The target is a Knr4/Smi1-like domain-containing protein from Actinomycetes.

Target sequence: MRTRIELAGTFRLNPPASPAAIEREEVAYGGPLPQAYVELLQVSNGMCTDGSLSVLGAEGVVQRNADYEVQTCLPGYFMIGDDGGGSAILLNLRDRRIYEVDMGAMDEASLELCSESLDGLLALGTTLGEREG

Starting antibody Fv, with each chain numbered sequentially: VH: DVQLQESGPSLVKPSQTLSLTCSVTGDPISRKAWSWIRKFPGNRLEYMGYVLSDGEVVYNPSLKSRISITRDTSKNQYYLDLNSVTTEDTATYYCANGWLDYWGQGTLVTVSA VL: DIVLTQSPATLSVTPGNSVSLSCRASQSISALLHWYQQKSHESPRLLIKAANERASGIPSRFSGSGSGTDFTLSINSVETEDFGMYFCQQSYSLPLTFGGGTKLEIK

Co-folded model of the target and the binder:
Amino acid sequence: MRTRIELAGTFRLNPPASPAAIEREEVAYGGPLPQAYVELLQVSNGMCTDGSLSVLGAEGVVQRNADYEVQTCLPGYFMIGDDGGGSAILLNLRDRRIYEVDMGAMDEASLELCSESLDGLLALGTTLGEREG
Amino acid sequence: DVQLQESGPSLVKPSQTLSLTCSVTGDPISRKAWSWIRKFPGNRLEYMGYVLSDGEVVYNPSLKSRISITRDTSKNQYYLDLNSVTTEDTATYYCANGWLDYWGQGTLVTVSA
Amino acid sequence: DIVLTQSPATLSVTPGNSVSLSCRASQSISALLHWYQQKSHESPRLLIKAANERASGIPSRFSGSGSGTDFTLSINSVETEDFGMYFCQQSYSLPLTFGGGTKLEIK
């Protein structure tokens, strides 16, 4: 996991999430939150770039997943953020890759691979919509 | 490998305080949330409350005036106190982690005169 | 309080057959419903979290489905070690509540 110093060059950071905030969400979820996401929350409780990439903080993350029906429509995925323009940023719980999906089309056929890992996404600091060739 | 074990009296008189201890091994209690649940005769489960890693507690509102959950991180134990018990508090009491996947063996507490 | 109603109260099955257990919530709870197994003289064991995600170490013959108010636990090809009590539990709203249970027994 990248350090706060490494992230601060690209992201606007928050104080780390408290263990209690994470635990309240884990009670609601019925299990541990994804390990990579918890590690990131322990560095910063949510974060965003000046561009479109926004990563959710701990408070309300399980409710956000419920509101977008992630467990129902995309079993095996967990929403960790969005692009501010109608796409969800999802962590695949098995392969730990990062996908984007249009929130209006929450199905596997609409998923697009965004990064091979959360750490890779953070190194890029961009969403797919920010593609600049 | 997390293990939880309940201990305390098996018989409590009406109007007294029911006090139970949960001893946790395999994980520091200071780093996680921990719960109390009880199972009444007839298989009805009731969630009683939990304590968070910072010591904050959340109680079932039906018990809020009678329940206290505390902990001693140096002993790796957390506690249930239920005041002013009646025979309706007869149940098997379980301690568990915050999201209820590791449970103790349970201890039956009978409230009778 | 959110009431969870489980049906049937008792389900008799011959090992090898498949069964479905129902849990219905008194209001929408999204997918925040969890399933537990409790065998005789044992503590409850988490089977399924968030309606459809198997807990670690749970055999693939167990699966969950549903969202909103209607939820199902399915057991394909019941094995003799599967007999016991099954409870649903919601984490959508405090207080956390459990269903009344379904007893799965040998036919």
């Amino acid at each position: 996991m990248r350090t706060r110093i490494e992230l601060a060059g690209t992201f606007r950071l928050n104080p780390p999430a408290s263990p209690a905030a994470i635990e309240r969400e884990e009670v609601a979820y019925g299990g541990p939150l994804p390990q990579a996401y918890v590690e990131l929350l322990q560095v910063s409780n949510g974060m965003c770039t000046d561009g479109s990439l926004s990563v959710l903080g701990a408070e309300g993350v399980v409710q956000r997943n419920a509101d977008y029906e992630v467990q129902t429509c995309l079993p095996g995925y967990f929403m960790i953020g969005d692009d501010g323009g109608g796409s969800a940023i999802l962590l695949n719980l098995r392969d730990r890759r990062i996908y984007e999906v249009d929130m209006g089309a929450m199905d596997e056929a609409s998923l697009e691979l965004c990064s091979e890992s959360l750490d890779g996404l953070l190194a890029l600091g961009t969403t797919l919509g920010e593609r600049e060739g | 490998d997390v293990q939880l074990q309940e201990s305390g009296p098996s018989l409590v008189k009406p109007s007294q305080t029911l006090s139970l201890t949960c001893s946790v091994t395999g994980d520091p209690i200071s780093r996680k949330a921990w719960s109390w649940i009880r199972k009444f005769p007839g298989n009805r489960l009731e969630y009683m409350g939990y304590v968070l890693s910072d010591g904050e507690v959340v109680y079932n509102p039906s018990l809020k005036s009678r329940i206290s959950i505390t902990r001693d991180t140096s002993k790796n134990q957390y506690y249930l106190d239920l005041n002013s018990v009646t025979t309706e508090d007869t149940a098997t009491y379980y301690c568990a982690n915050g999201w209820l996947d590791y449970w103790g063996q349970g201890t039956l507490v009978t409230v009778s005169a | 309080d959110i009431v969870l109603t489980q049906s049937p109260a008792t389900l008799s099955v011959t090992p090898g057959n498949s069964v479905s257990l129902s849990c219905r919530a008194s209001q929408s709870i999204s997918a925040l419903l969890h399933w537990y197994q409790q065998k005789s003289h044992e503590s409850p064991r988490l089977l399924i979290k968030a309606a459809n995600e198997r807990a670690s170490g749970i055999p693939s013959r167990f699966s969950g489905s549903g969202s909103g108010t209607d939820f199902t636990l399915s057991i394909n090809s019941v094995e003799t070690e599967d007999f016991g009590m099954y409870f649903c539990q919601q984490s959508y709203s405090l207080p956390l509540t459990f269903g009344g249970g379904t007893k799965l027994e040998i036919k």

All structures and binding effects here are computed estimates, untested by experiment.

## Design 1: Heavy 50 and light 92

Problem: Heavy Tyr50 packs against target Val27, and light Tyr92 grazes target Gln63. Could heavy Tyr50Phe/light Tyr92Leu boost predicted binding?

Solution: No, it is predicted to reduce binding. Heavy Phe50 still meets Val27, but light Leu92 only brushes the target. Light Ala31 gains packing on target Gln71, while contacts with target Glu23, Val62 and Ala66 are lost. Both substitutions remove a hydroxyl, and either could be responsible.

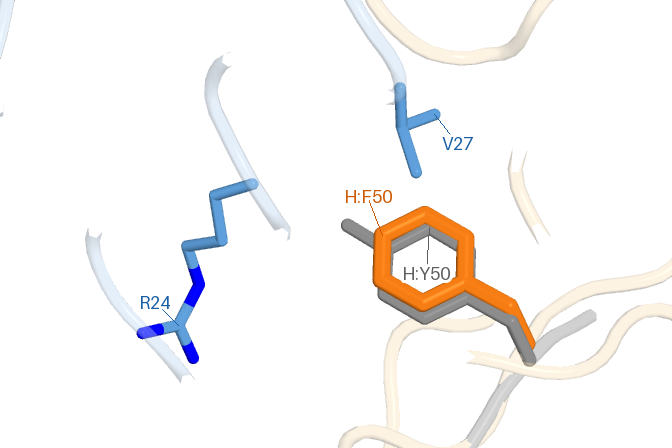
Heavy Tyr50Phe beside target Arg24 and Val27, with the old side chain gray, the new one orange and the target blue. In every panel, a dashed line is a polar contact in that particular model; the text counts only contacts that most of the models share.

## Design 2: Heavy 56 and 99

Problem: Heavy Glu56 forms a salt bridge with target Arg24, and heavy Trp99 lies against target Glu26, Gly30, Gly31 and Pro32. Would heavy Glu56Asp/Trp99Gly be a stronger or weaker candidate?

Solution: Much weaker, the prediction suggests. Heavy Asp56 keeps the salt bridge, but heavy Gly99 hardly reaches the target. Losing the broad ring that covers this glycine-rich loop is a plausible cause, though the pair is not separated.

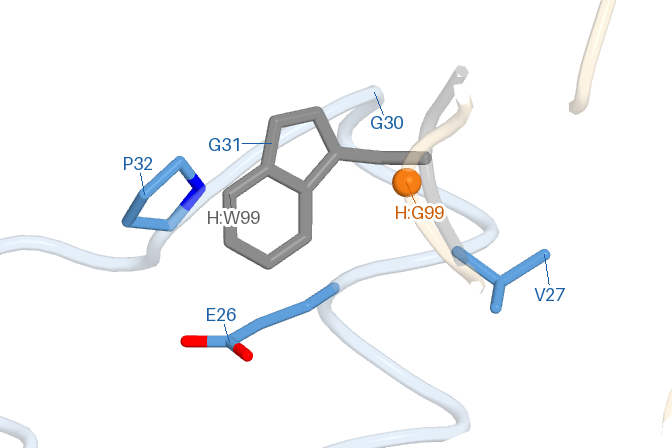
Heavy Trp99Gly beside target Glu26, Val27, Gly30, Gly31 and Pro32.

## Design 3: Heavy 50 and 56

Problem: Heavy Tyr50 and Glu56 engage target Val27 and Arg24, on one face of a helix. Does heavy Tyr50Trp/Glu56Gln hold on more tightly?

Solution: Seemingly not; its predicted grip loosens sharply. The variant cannot be placed reliably, so its contacts are unknown. Tryptophan may crowd Val27, and neutral glutamine cannot form a salt bridge.

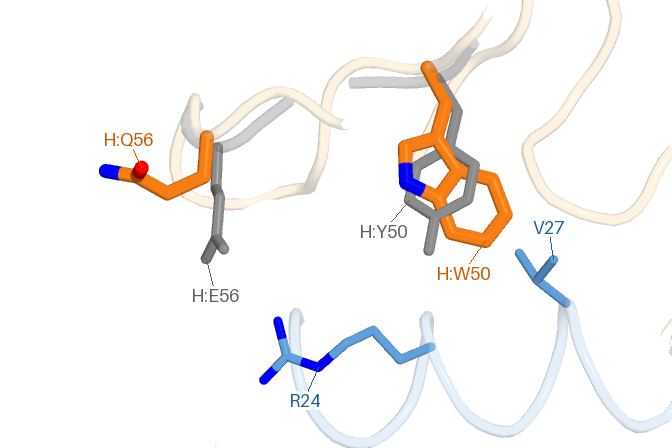
Heavy Tyr50Trp/Glu56Gln laid onto the earlier design's pose, near target Arg24 and Val27.

## Design 4: Light 96

Problem: Light Leu96 only skims target Val27. Is light Leu96Phe worth ordering over the incumbent?

Solution: Yes; predicted binding improves. Light Phe96 packs against Val27, although heavy Ala33 loses touch with target Glu23. The larger ring probably fills a hydrophobic gap that leucine leaves open. This design becomes the incumbent.

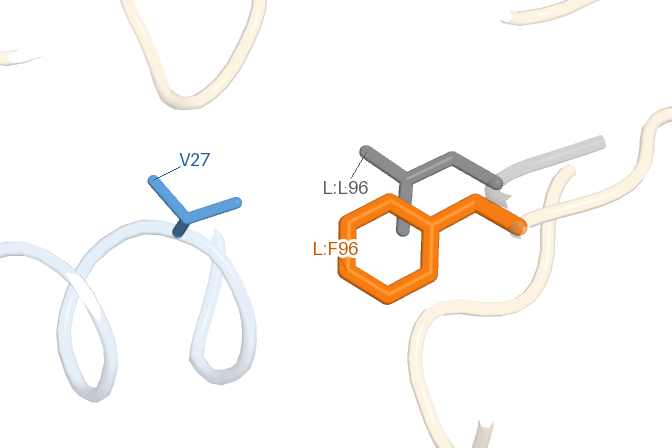
Light Leu96Phe beside target Val27.

## Design 5: Heavy 99 and light 30

Problem: Heavy Trp99 covers the target's glycine-rich loop, while light Ser30 rests on target Ala66 and hydrogen-bonds to its backbone. Could heavy Trp99Gly/light Ser30Gly strengthen modeled binding?

Solution: No, it is expected to reduce binding greatly. Both glycines make only glancing contact. Light Tyr92 gains hydrogen bonds to target Gln63 and Asp67, and heavy Leu52 meets target Glu23, but these apparently cannot offset the lost contacts and perhaps floppier loops.

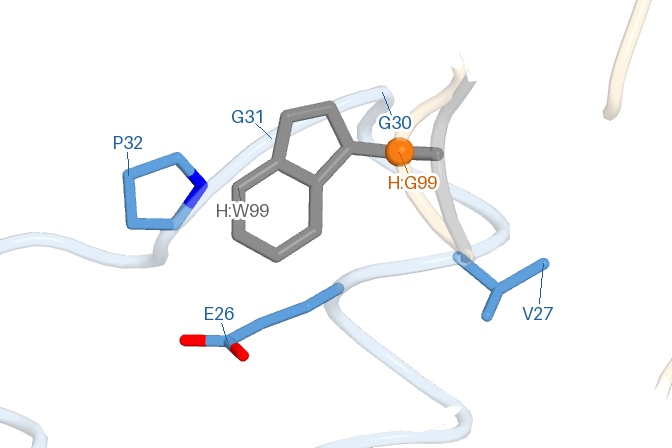
Heavy Trp99Gly near target Glu26, Val27 and the Gly30 to Pro32 loop.

## Design 6: Light 32 and 49

Problem: Light Leu32 touches target Val62, and the framework residue light Lys49 lies against target Gly30. Would light Leu32Asp/Lys49Ser make a stronger or weaker candidate?

Solution: Far weaker, as modeled, and no dependable binding arrangement emerges. Putting a charge against valine could be costly, as could shortening the lysine. Both substitutions also make the binder more negative, which may suit this acidic target poorly.

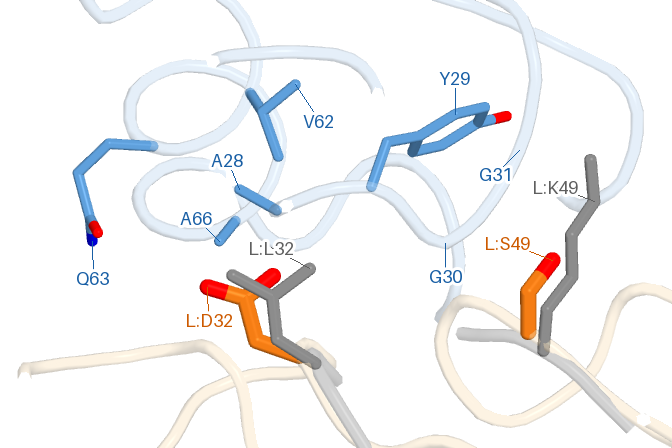
Light Leu32Asp/Lys49Ser with target Ala28 to Gly31, Val62, Gln63 and Ala66.

## Design 7: Light 91 and 92

Problem: Light Ser91 packs on target Ala28 and hydrogen-bonds to its backbone, while light Tyr92 leans on target Gln63. Does light Ser91Thr/Tyr92Gln grip more tightly?

Solution: Seemingly yes, in the model. Light Thr91 keeps both interactions, and light Gln92 hydrogen-bonds to Gln63. Light His34 now bonds to the Ala28 backbone too, and light Leu32 and Lys49 add packing on target Ala66 and Tyr29. Light Ser30 loses its backbone bond, and light Ser67 leaves target Thr72. Better polar pairing may explain the gain, though neither substitution can claim it alone. Both join the incumbent.

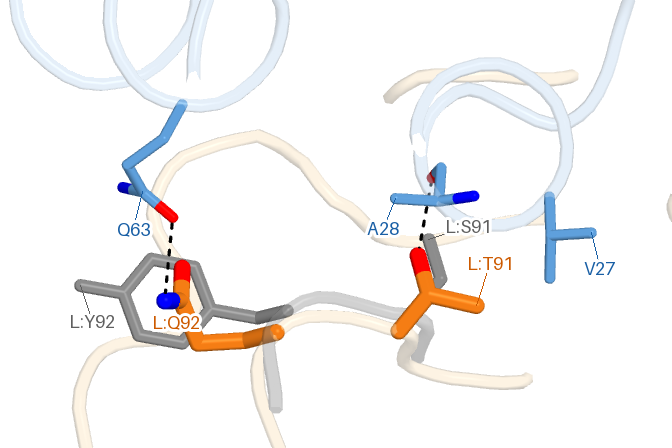
Light Ser91Thr/Tyr92Gln beside target Val27, Ala28 and Gln63.

## Design 8: Heavy 99

Problem: Heavy Trp99 spans target Glu26, Gly30, Gly31 and Pro32. If I order heavy Trp99Ala, should I expect better or worse binding?

Solution: Worse; predicted binding drops. Heavy Ala99 reaches only Gly30. Glycines leave their backbone exposed to a flat ring, and that coverage appears to matter in this incumbent.

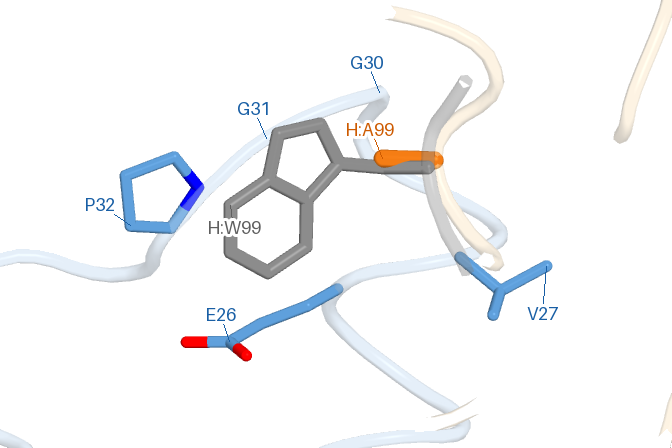
Heavy Trp99Ala beside target Glu26, Val27, Gly30, Gly31 and Pro32.

## Design 9: Heavy 50 and 53

Problem: Heavy Tyr50 sits against target Val27, and heavy Ser53 hydrogen-bonds to target Glu23 through both backbone and side chain. Could heavy Tyr50Trp/Ser53Ala enhance computed binding?

Solution: No, it is predicted to weaken binding considerably. Heavy Trp50 still touches Val27, but heavy Ala53 keeps only the backbone bond. The binder shifts, forming some new contacts while heavy Leu52 leaves target Ala20 and Arg24. Extra bulk, the missing hydroxyl or both may unseat it.

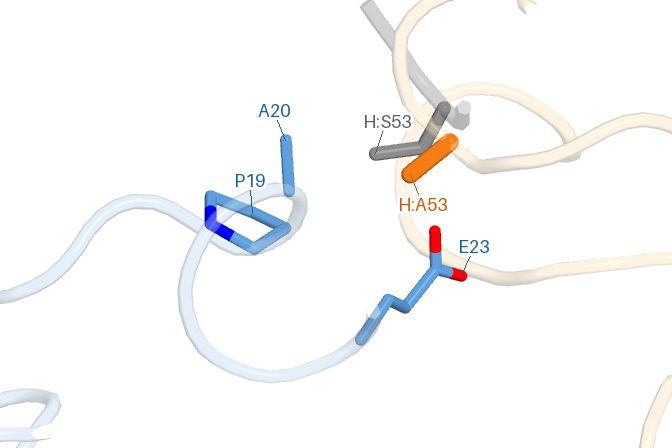
Heavy Ser53Ala beside target Pro19, Ala20 and Glu23.

## Design 10: Heavy 50 and light 91

Problem: Heavy Tyr50 contacts target Val27, and light Thr91 hydrogen-bonds to the neighboring target Ala28. Would heavy Tyr50His/light Thr91Pro be a stronger or weaker contender?

Solution: Much weaker, by prediction. Heavy His50 has no consistent contact, and light Pro91, which cannot donate a hydrogen bond, merely packs on Ala28. Some packing on target Arg24 and Tyr29 also disappears. These losses probably outweigh new bonds to target Asp67 and Glu69.

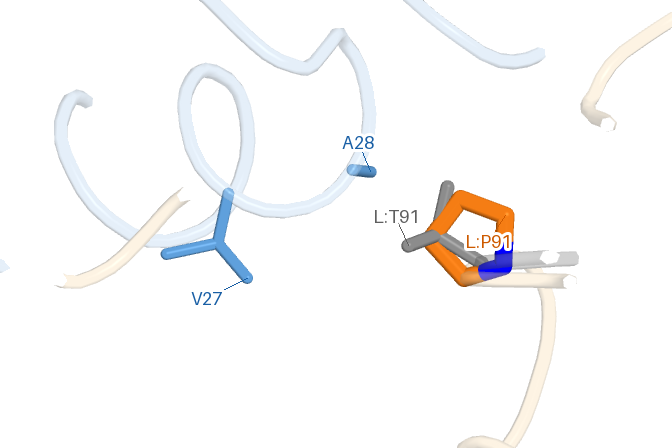
Light Thr91Pro beside target Val27 and Ala28.

## Design 11: Light 34

Problem: Light His34 bonds to the backbone of target Ala28 and packs against target Tyr29. Does light His34Ser hold the target more firmly?

Solution: Seemingly not; its predicted grip stays similar. Light Ser34 just grazes target Gly30, while light Ser67 regains target Thr72. The histidine's contacts appear dispensable, perhaps because light Thr91 also holds Ala28. The incumbent keeps histidine.

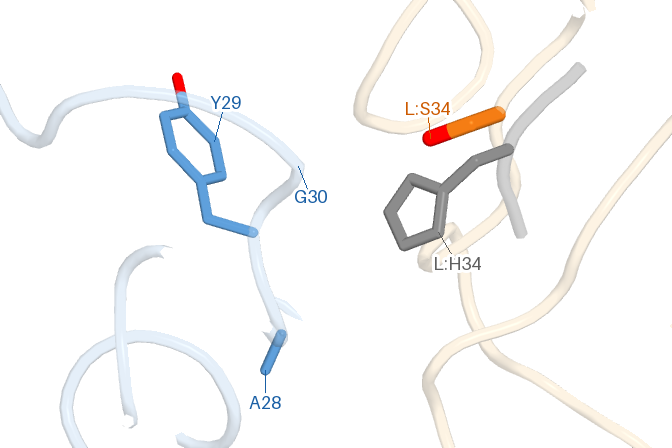
Light His34Ser near target Ala28, Tyr29 and Gly30.

## Design 12: Heavy 101 and light 31

Problem: Heavy Asp101 has no persistent target contact, and light Ala31 brushes target Ala66 and Gln71. Before I order heavy Asp101Gln/light Ala31Thr, does it look better or worse than the incumbent?

Solution: Better; modeled binding improves. Light Thr31 packs against target Glu69. Light Ser30 and Ser67 gain hydrogen bonds to target Asp67 and Glu69 respectively, and light Glu53 meets Gln71. Heavy Gln101 still makes no regular contact, but removing a negative charge could ease repulsion, so the credit remains undivided. Both substitutions are carried forward.

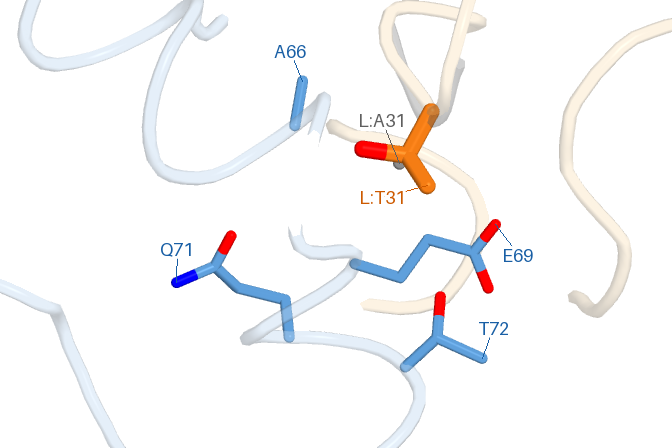
Light Ala31Thr among target Ala66, Glu69, Gln71 and Thr72.

## Design 13: Heavy 99 and light 30

Problem: Heavy Trp99 still covers the target's glycine-rich loop. Light Ser30 now bonds to target Gln63 and Asp67 and rests on target Ala66. Could heavy Trp99Ala/light Ser30Ala boost predicted binding?

Solution: No, binding is expected to stay level, and the incumbent stands. The alanines keep only packing on target Gly30 and Ala66 respectively. The contacts do not explain why losing tryptophan is tolerated here but not in Design 8; the improved incumbent may depend on it less.

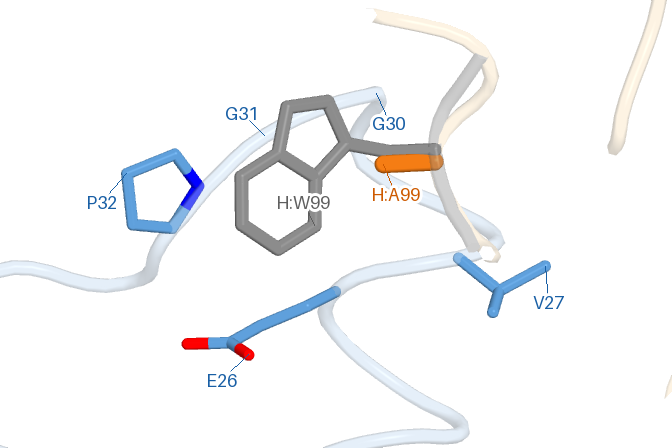
Heavy Trp99Ala facing target Glu26, Val27 and the Gly30 to Pro32 loop.

## Design 14: Heavy 31 and light 94

Problem: Heavy Arg31 grazes target Glu23, and light Leu94 has no lasting target contact. Would heavy Arg31Lys/light Leu94Glu be a stronger or weaker candidate?

Solution: Neither; it seems equivalent in the model. Heavy Lys31 keeps the charge and the faint contact, and light Glu94 remains unengaged. Both positions are probably too peripheral to matter much, and neither substitution is kept.

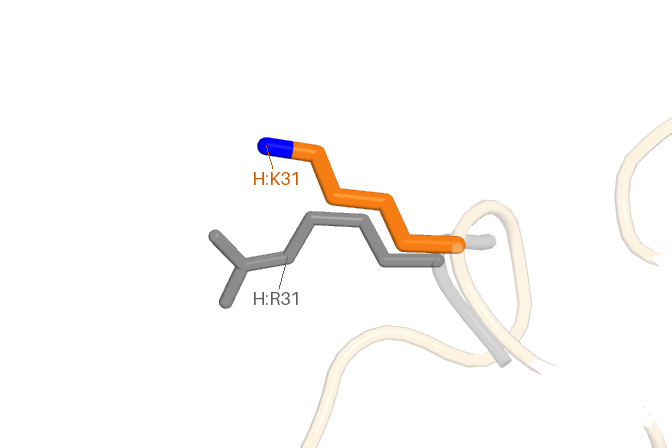
Heavy Arg31Lys, with no target residue close enough to draw.

## Design 15: Light 30

Problem: Light Ser30 offers its hydroxyl to target Gln63 and Asp67 while touching target Ala66. Does light Ser30Ala alone cling more tightly?

Solution: Seemingly not; its modeled grip is similar. Light Ala30 loses the hydrogen bonds but keeps the packing. Water may replace those bonds at little cost. This also suggests that the substitution hides no compensating gain in Design 13. Serine stays.

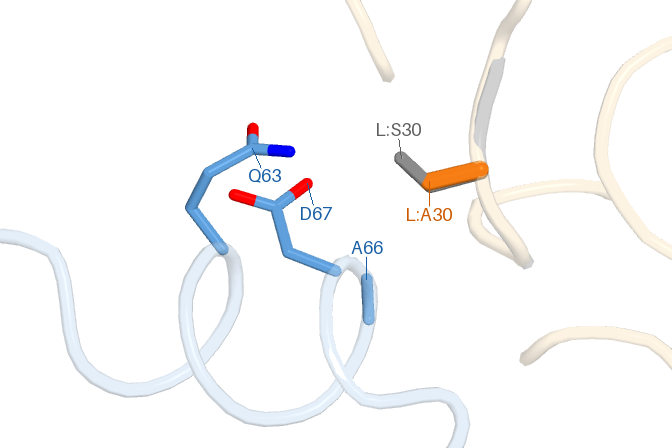
Light Ser30Ala beside target Gln63, Ala66 and Asp67.

## Design 16: Heavy 32

Problem: Heavy Lys32 makes slight contact with target Glu23. Would ordering heavy Lys32His get me a better or worse binder?

Solution: Neither; predicted binding is about the same. Heavy His32 is equally marginal, and with no salt bridge to lose, the charge probably contributes little. The incumbent is unchanged.

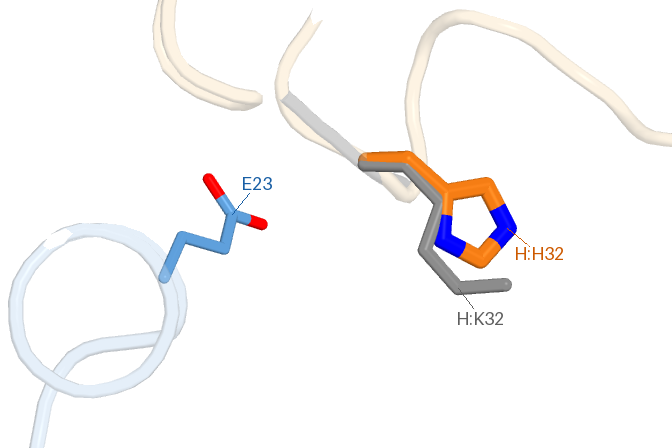
Heavy Lys32His near target Glu23.

## What this target wants

The overall best is Design 12, carrying heavy Asp101Gln and light Ala31Thr/Ser91Thr/Tyr92Gln/Leu96Phe. It has a confidently modeled interface and is predicted to bind far better than the start.

Final sequence: VH: DVQLQESGPSLVKPSQTLSLTCSVTGDPISRKAWSWIRKFPGNRLEYMGYVLSDGEVVYNPSLKSRISITRDTSKNQYYLDLNSVTTEDTATYYCANGWLQYWGQGTLVTVSA VL: DIVLTQSPATLSVTPGNSVSLSCRASQSISTLLHWYQQKSHESPRLLIKAANERASGIPSRFSGSGSGTDFTLSINSVETEDFGMYFCQQTQSLPFTFGGGTKLEIK

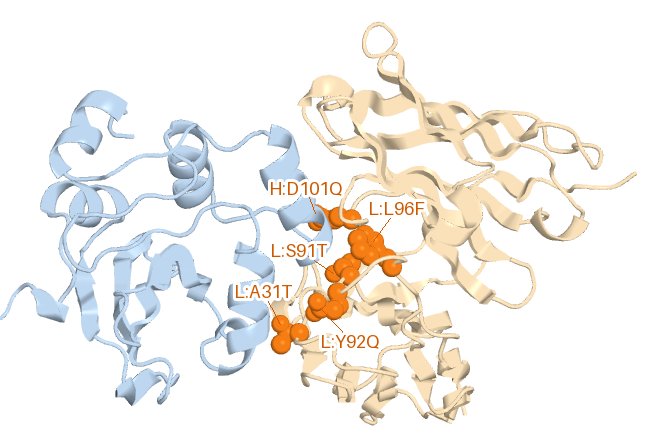
The final complex, with the target pale blue, the binder pale orange and side chains that differ from the start as orange spheres.

The predictions favor aromatic packing around target Val27, supplied by light Phe96 and heavy Tyr50. Every design replacing that tyrosine fares worse, though always with a second substitution. Along the same target helix, the favored design keeps hydrophobic heavy Leu52 against Ala20 and Arg24, the heavy Ser53 hydroxyl on Glu23, and acidic heavy Glu56 opposite Arg24. Heavy Trp99 is the safer cover for the glycine-rich loop, although alanine is tolerated in the improved background.

On the light chain, the models favor neutral polar side chains: Thr91 at the target's Ala28 backbone, Gln92 at target Gln63, and Thr31 at target Glu69, the last gained together with heavy Gln101. Light Ser30 and His34 can each give up their hydrogen bonds with little predicted effect.

On evidence from paired substitutions, the predictions discourage glycine at heavy 99, tryptophan or histidine at heavy 50, proline at light 91, and an acid at light 32 combined with loss of light Lys49.